# Mutational analysis of a minibinder against a YhcH/YjgK/YiaL family protein

The target was a YhcH/YjgK/YiaL family protein from Verrucomicrobiota.

Target sequence: MIVDTINNASEYFSLGNHIKTALLHLSQTDFSSIKPGRYEIEGEQVFALVENYLPKPPKEGFWEAHKKHLDVQYIFSGQERIGYAPVSTMEPGPYNPNKDFYKLKGQGDFVTLHTGQFAILKPQDAHMPGIETAERQQVKKVVIKLRI

Starting binder sequence: MSLDELLAKVYAGEDLTEEELDAAKEGLDAIKEGLDVDEAEEKVEIIAELVDNAKSLTSFRAMVNLISNAKQKIRERRQ

Predicted structure:
Amino acid sequence: MIVDTINNASEYFSLGNHIKTALLHLSQTDFSSIKPGRYEIEGEQVFALVENYLPKPPKEGFWEAHKKHLDVQYIFSGQERIGYAPVSTMEPGPYNPNKDFYKLKGQGDFVTLHTGQFAILKPQDAHMPGIETAERQQVKKVVIKLRI
Amino acid sequence: MSLDELLAKVYAGEDLTEEELDAAKEGLDAIKEGLDVDEAEEKVEIIAELVDNAKSLTSFRAMVNLISNAKQKIRERRQ
């Protein structure tokens, strides 16, 4: 898992063209008036999910991972915690190929993502996003899905 | 369309339109108005289990977020 501020986005462009496309889109877009939903950036290869919600208690969270996409999870406003663990330390549940999604059971460590920060998550990165901080705030998050 | 009808669409693997998602939000928010806190929590947990059957990523994420917000509002009544 990579965690950094969008101001450092150029440090990660060498990781791939889709990652560069994603980070440039995040840095160049004002999401304040953009409604929740799905938005194509490069067809089905690079698309954004814009979400708006109150983060949840850890007991209501679930671990998840993906096999066919990378995630760039970007906090546009507010803050949340995201749990991390290597998939190899977790017990995987059934894979859903239509969502490119599966839940996992296990334990991991949590980091706070603040406004303007992003996490890059690979298929080996199990994560539990959307977890509340001590000061619960409405979160606007952009999740860019990058087809591998 | 009622919340039950919208949930039947999600369970069958159909995507909800923006208008249907707005109706689902209203239906989820209304649960707490007609039930005590314990009854409302039980109903929302049953609904949360149904959403795992959604096929599309977009519908799944939208419903997870709507349910999370509804649970939050119900918990606020305990405090």

Binding was never measured, and every structure and outcome described here was predicted computationally.

1. Placed in the starting design, which served as the first template, Asn65→Asp was predicted to impair binding severely. Asn65, in the binder's fourth helix, had hydrogen-bonded to target Glu51 and rested against target Tyr53, whereas the variant could not be placed reliably on the target. Aspartate has much the same shape but lacks the amide donor, so it probably turned a hydrogen bond into a repulsion between two carboxylates.

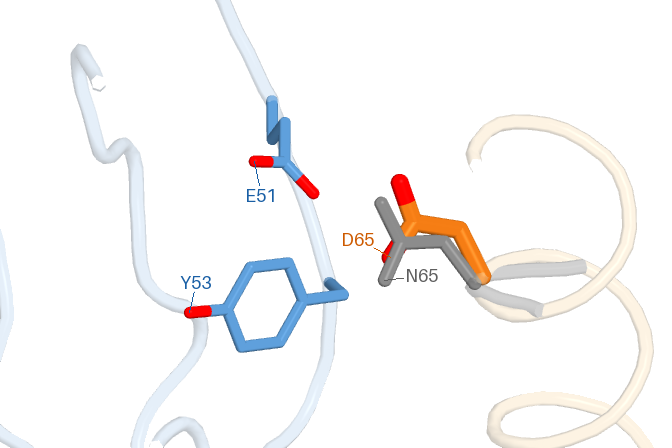
Asn65→Asp overlaid on the template's pose, with the old side chain in gray, the new one in orange and target Glu51 and Tyr53 in blue. These views use one predicted model apiece and draw its polar contacts as dashes; only those that persist from model to model count as bonds in the text.

2. Ala54→Glu/Asn69→Trp was modelled next and appeared to weaken binding greatly. The backbone of binder Ala54, in the loop before the fourth helix, had hydrogen-bonded to target Lys99, and Asn69, within that helix, to the backbone of target Leu54. No dependable complex emerged. Either larger side chain might have crowded a close polar contact, but their effects could not be separated.

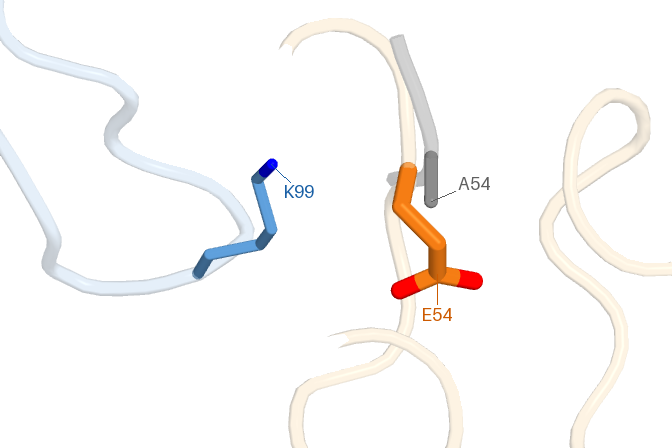
Ala54→Glu, shown with target Lys99.

3. After Thr58→Trp, predicted binding improved. Thr58, early in the fourth helix, had only grazed target Arg38 and Leu49, while tryptophan lay against target Pro36, Gly37, Leu49 and Val50. The broad indole ring presumably covered a largely nonpolar surface that threonine was too small to use. Binder Arg61 also gained a salt bridge to target Glu51, though it came near the like-charged target Lys141. This variant became the template.

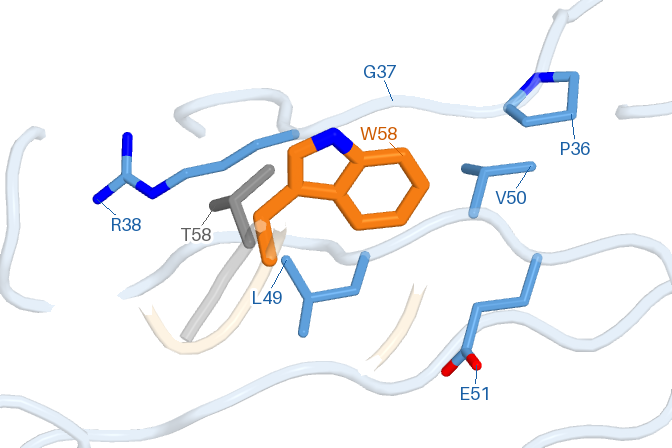
Thr58→Trp, shown with target Pro36, Gly37, Arg38, Leu49, Val50 and Glu51.

4. Introducing Leu57→Thr sharply lowered the computed affinity. Binder Leu57, next to the new tryptophan, had packed against target Leu49, Lys99 and Lys145, and with threonine the binding mode became uncertain. Lysines offer hydrocarbon stems as well as charged tips, so this site probably needed more nonpolar bulk than a short, hydroxyl-bearing side chain could supply.

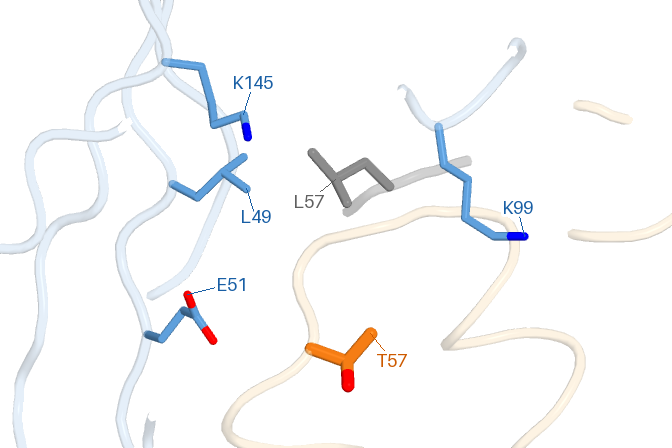
Leu57→Thr overlaid on the template's pose, with target Leu49, Glu51, Lys99 and Lys145.

5. Ser68→Lys seemed, in the model, to hurt binding badly. Ser68, in the fourth helix, had formed a hydrogen bond with the backbone of target Leu54, and the variant had no well-defined bound position. A serine hydroxyl reaches a backbone only at close range, which suggests that there was little room for a long, charged lysine.

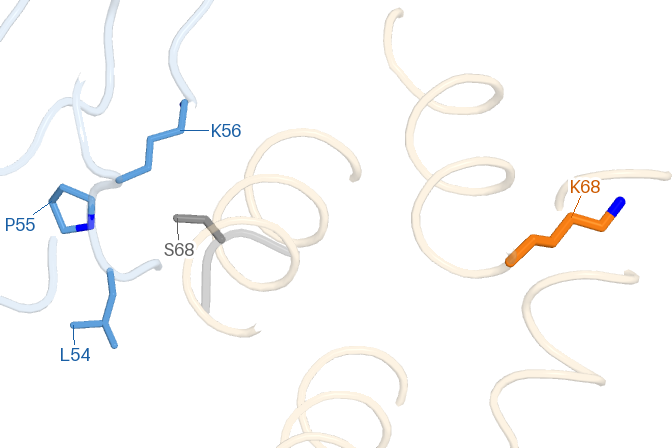
Ser68→Lys overlaid on the template's pose, with target Leu54, Pro55 and Lys56.

6. The next variant carried Leu57→Asn/Arg61→Lys and was predicted to bind far more weakly. Binder Leu57 had supplied the nonpolar packing described above, while Arg61, one helical turn along, had formed salt bridges with target Glu51 and Glu64. No reliable arrangement was found for the variant. A polar residue at position 57 may have been enough, as with threonine, although lysine also offers fewer hydrogen-bond donors than arginine and was never tested alone.

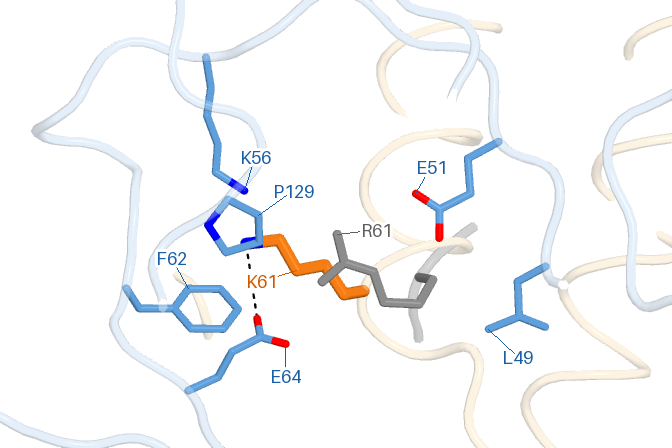
Arg61→Lys, shown with target residues including Glu51, Phe62 and Glu64.

7. Swapped into the template, Lys55→Leu did not appreciably alter predicted binding. Lys55, in the binder's loop, had only brushed target Asn98 and Lys99, whereas leucine packed against Asn98. Elsewhere, binder Trp58 gained contact with target Arg38, and Arg61 moved away from target Lys141. Binder Arg75, however, lost its packing on target Pro57 and approached the like-charged target Lys59. These shifts brought no net benefit, and the template was kept.

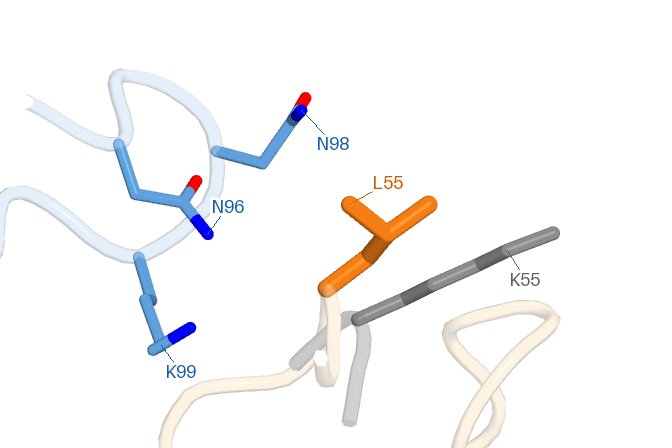
Lys55→Leu, shown with target Asn96, Asn98 and Lys99.

8. When Glu18→Lys was modelled, it appeared to leave binding essentially unaffected. Glu18, in the binder's second helix, had formed a salt bridge with target Lys35, while lysine made no lasting contact. Binder Arg61 lost both its bridge to target Glu51 and its proximity to target Lys141, and Trp58 gained packing on target Arg38. The Lys35 bridge thus seemed dispensable, perhaps because a flexible lysine could simply turn toward solvent. The mutation was not retained.

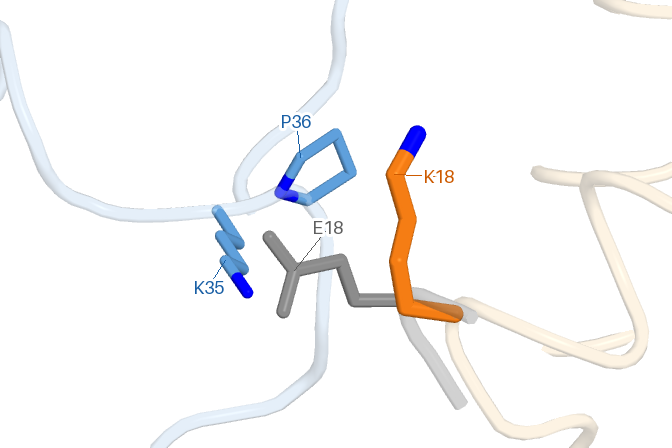
Glu18→Lys, shown with target Lys35 and Pro36.

9. With Lys55→Ser, computed binding remained comparable, and the template stayed the same. Serine, like lysine, made only glancing contact with target Asn98 and Lys99. Since charged, nonpolar and small polar residues all fared alike, the side chain at this loop position probably contributed little.

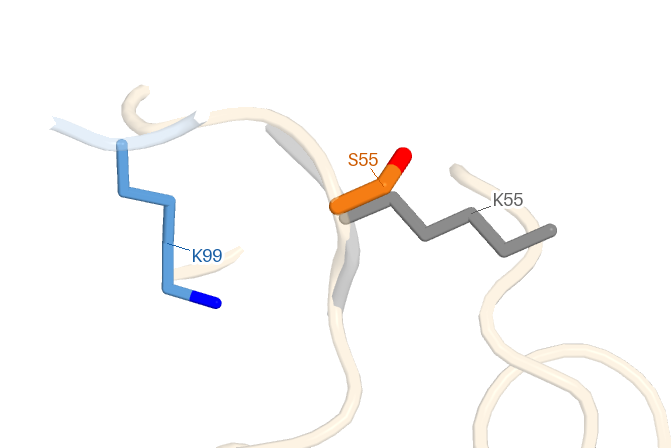
Lys55→Ser, shown with target Lys99.

10. Introducing Asp52→Asn greatly reduced the predicted affinity. Asp52, in the binder's third helix, had made a backbone hydrogen bond to target Lys99 and a salt bridge with target Lys103, but the variant yielded no trustworthy complex. Asparagine preserves the size of aspartate and could in principle keep the backbone bond, so the lost negative charge was the likeliest cause. Unlike the bridge to target Lys35, this one appeared to matter.

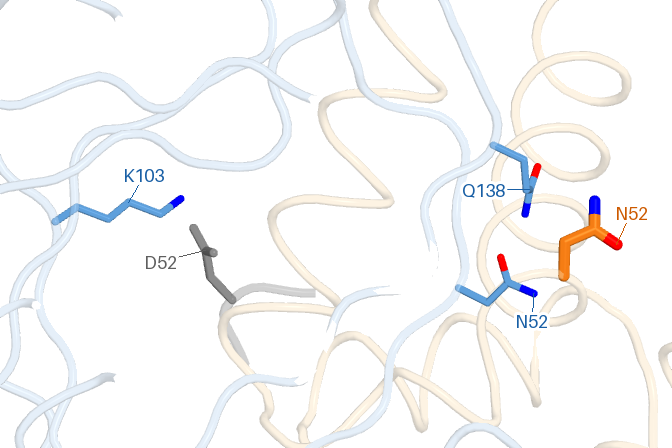
Binder Asp52→Asn overlaid on the template's pose, with target Asn52, Lys103 and Gln138.

11. Lys71→Glu seemed highly damaging to modelled binding. Lys71, late in the fourth helix, had made only marginal contact with target Glu60, yet the variant could not be docked with any certainty. So slight a contact hardly accounted for the result. Charge acts over a distance, however, and a carboxylate here may have replaced attraction to Glu60 with repulsion.

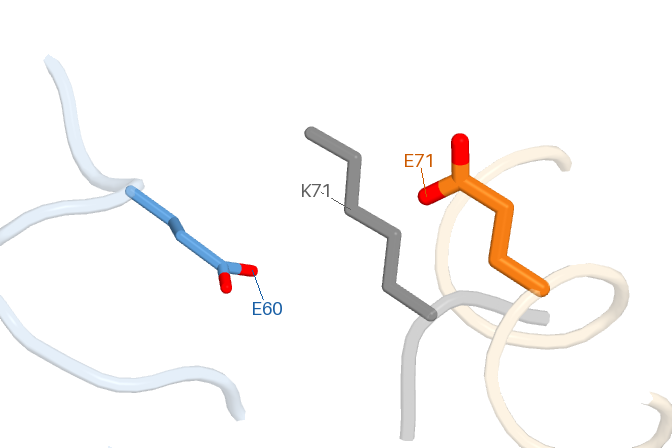
Lys71→Glu, shown with target Glu60.

12. The following mutation, Val64→Leu, made no real difference to predicted binding. Both side chains packed from the middle of the fourth helix onto target Phe62, and the only gain was contact between binder Trp58 and target Arg38. The aromatic ring apparently accepted either aliphatic partner without rewarding the extra carbon. Valine was kept.

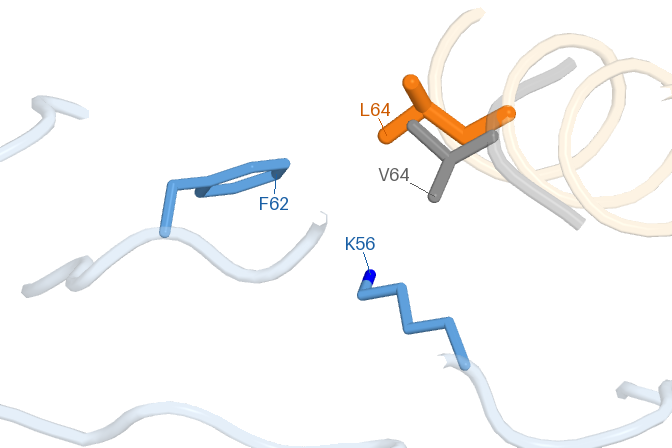
Binder Val64→Leu, shown with target Lys56 and Phe62.

13. Applied to the template, Ser56→Asn/Lys71→Asn was computed to impair binding severely. Binder Ser56, in the loop, had lightly touched target Lys99, as Lys71 had target Glu60, and the variant's placement was unreliable. These faint contacts did not explain the loss. Both variants that removed the positive charge at position 71 fared poorly, but here a disturbance of the loop by Asn56 was also possible.

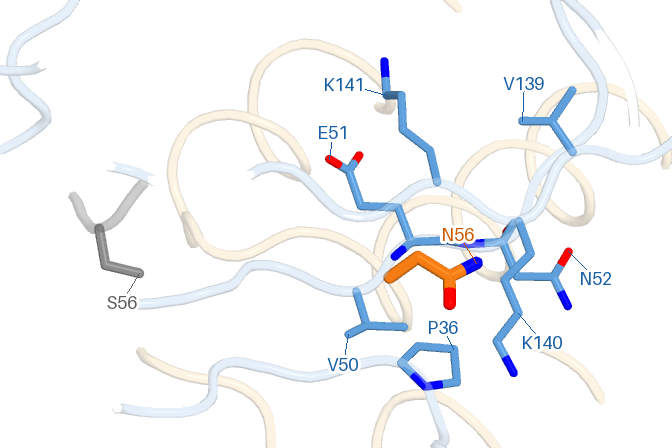
Ser56→Asn overlaid on the template's pose, with target residues including Val50, Glu51 and Lys141.

14. Gln72→Arg was then modelled and appeared to enhance binding. Gln72, late in the fourth helix, had packed against target Leu54 and Arg136, and arginine kept only the Leu54 contact. Binder Arg61 again lost its bridge to target Glu51, along with its proximity to target Lys141. No contact was added, and the same Arg61 shift had accompanied a neutral result with Glu18→Lys, so the contacts left the gain unexplained. This variant became the template.

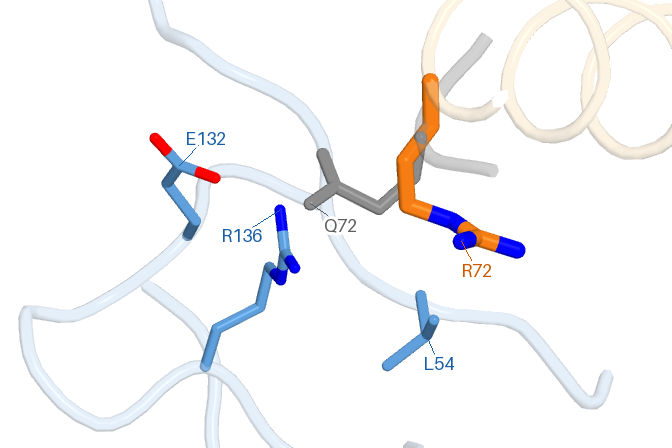
Gln72→Arg, shown with target Leu54, Glu132 and Arg136.

15. Following Lys32→Met/Leu57→Ile, predicted binding improved. Position 32, in the binder's second helix, had no persistent target contact before or after. Ile57 preserved the packing on target Leu49 and Lys99 and exchanged target Lys145 for Phe47. Isoleucine branches at the same carbon as threonine, so the contrast between them pointed to size and hydrophobicity as the needs of this site. An indirect contribution from Met32 could not be excluded, and both mutations were carried into the template.

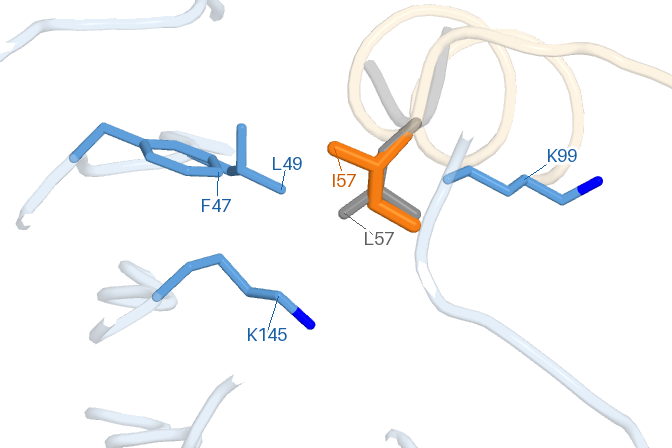
Leu57→Ile, shown with target Phe47, Leu49, Lys99 and Lys145.

16. Introducing Asn65→Gln lowered the expected affinity, and the mutation was discarded. Glutamine reproduced both the hydrogen bond to target Glu51 and the packing on target Tyr53, so no lost contact explained the decline. Its extra methylene may have added flexibility or strained the fit. Together with the larger loss for aspartate, this suggested that the site preferred a neutral amide of asparagine's length.

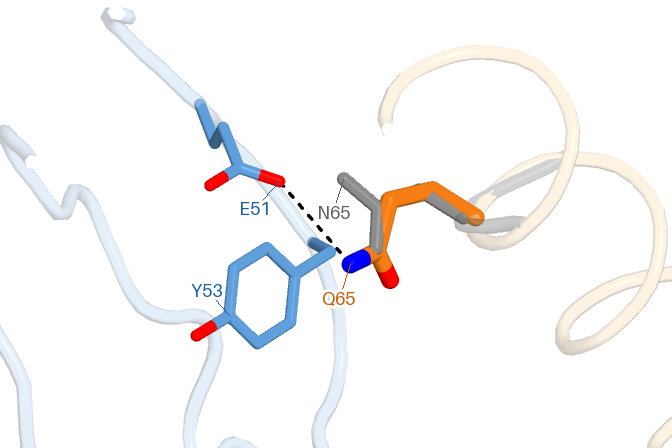
Asn65→Gln, shown with target Glu51 and Tyr53.

The best design overall carried Lys32→Met/Leu57→Ile/Thr58→Trp/Gln72→Arg. It was predicted to bind far better than the starting design, through a confidently modelled interface.

Final binder sequence: MSLDELLAKVYAGEDLTEEELDAAKEGLDAIMEGLDVDEAEEKVEIIAELVDNAKSIWSFRAMVNLISNAKRKIRERRQ

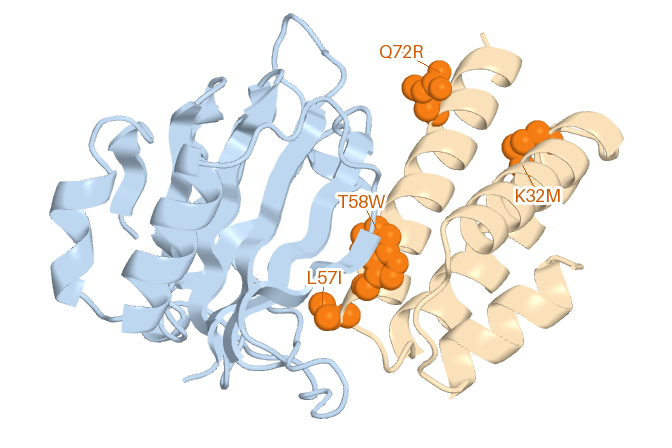
The final complex, with the target in pale blue, the binder in pale orange and the side chains that differ from the start as orange spheres.

Taken together, the predictions favored an interface carried mainly by the binder's fourth helix. Its nonpolar center called for a sizeable aliphatic residue at position 57, against target Phe47, Leu49 and Lys99, and for tryptophan at 58, across target Pro36, Gly37, Arg38 and Leu49. Target Phe62 was covered by binder Phe60, which was never varied, and by either valine or leucine at 64.

Around this center, the models favored aspartate at binder position 52 for target Lys103, asparagine at 65 for target Glu51 and Tyr53, serine at 68 near the target backbone, lysine at 71 near target Glu60, and arginine at 72 against target Leu54. Binder Arg61 and Arg75 formed salt bridges with target Glu64 and Glu60, respectively, although neither was tested in isolation. Positions 18 and 55 tolerated the changes tried.

The predictions argued against polar residues at binder position 57, acidic ones at 65 or 71, loss of the charge at 52, and longer side chains at 65 or 68. Changes at 54, 56 and 69 also warranted caution, though they were examined only in double mutants.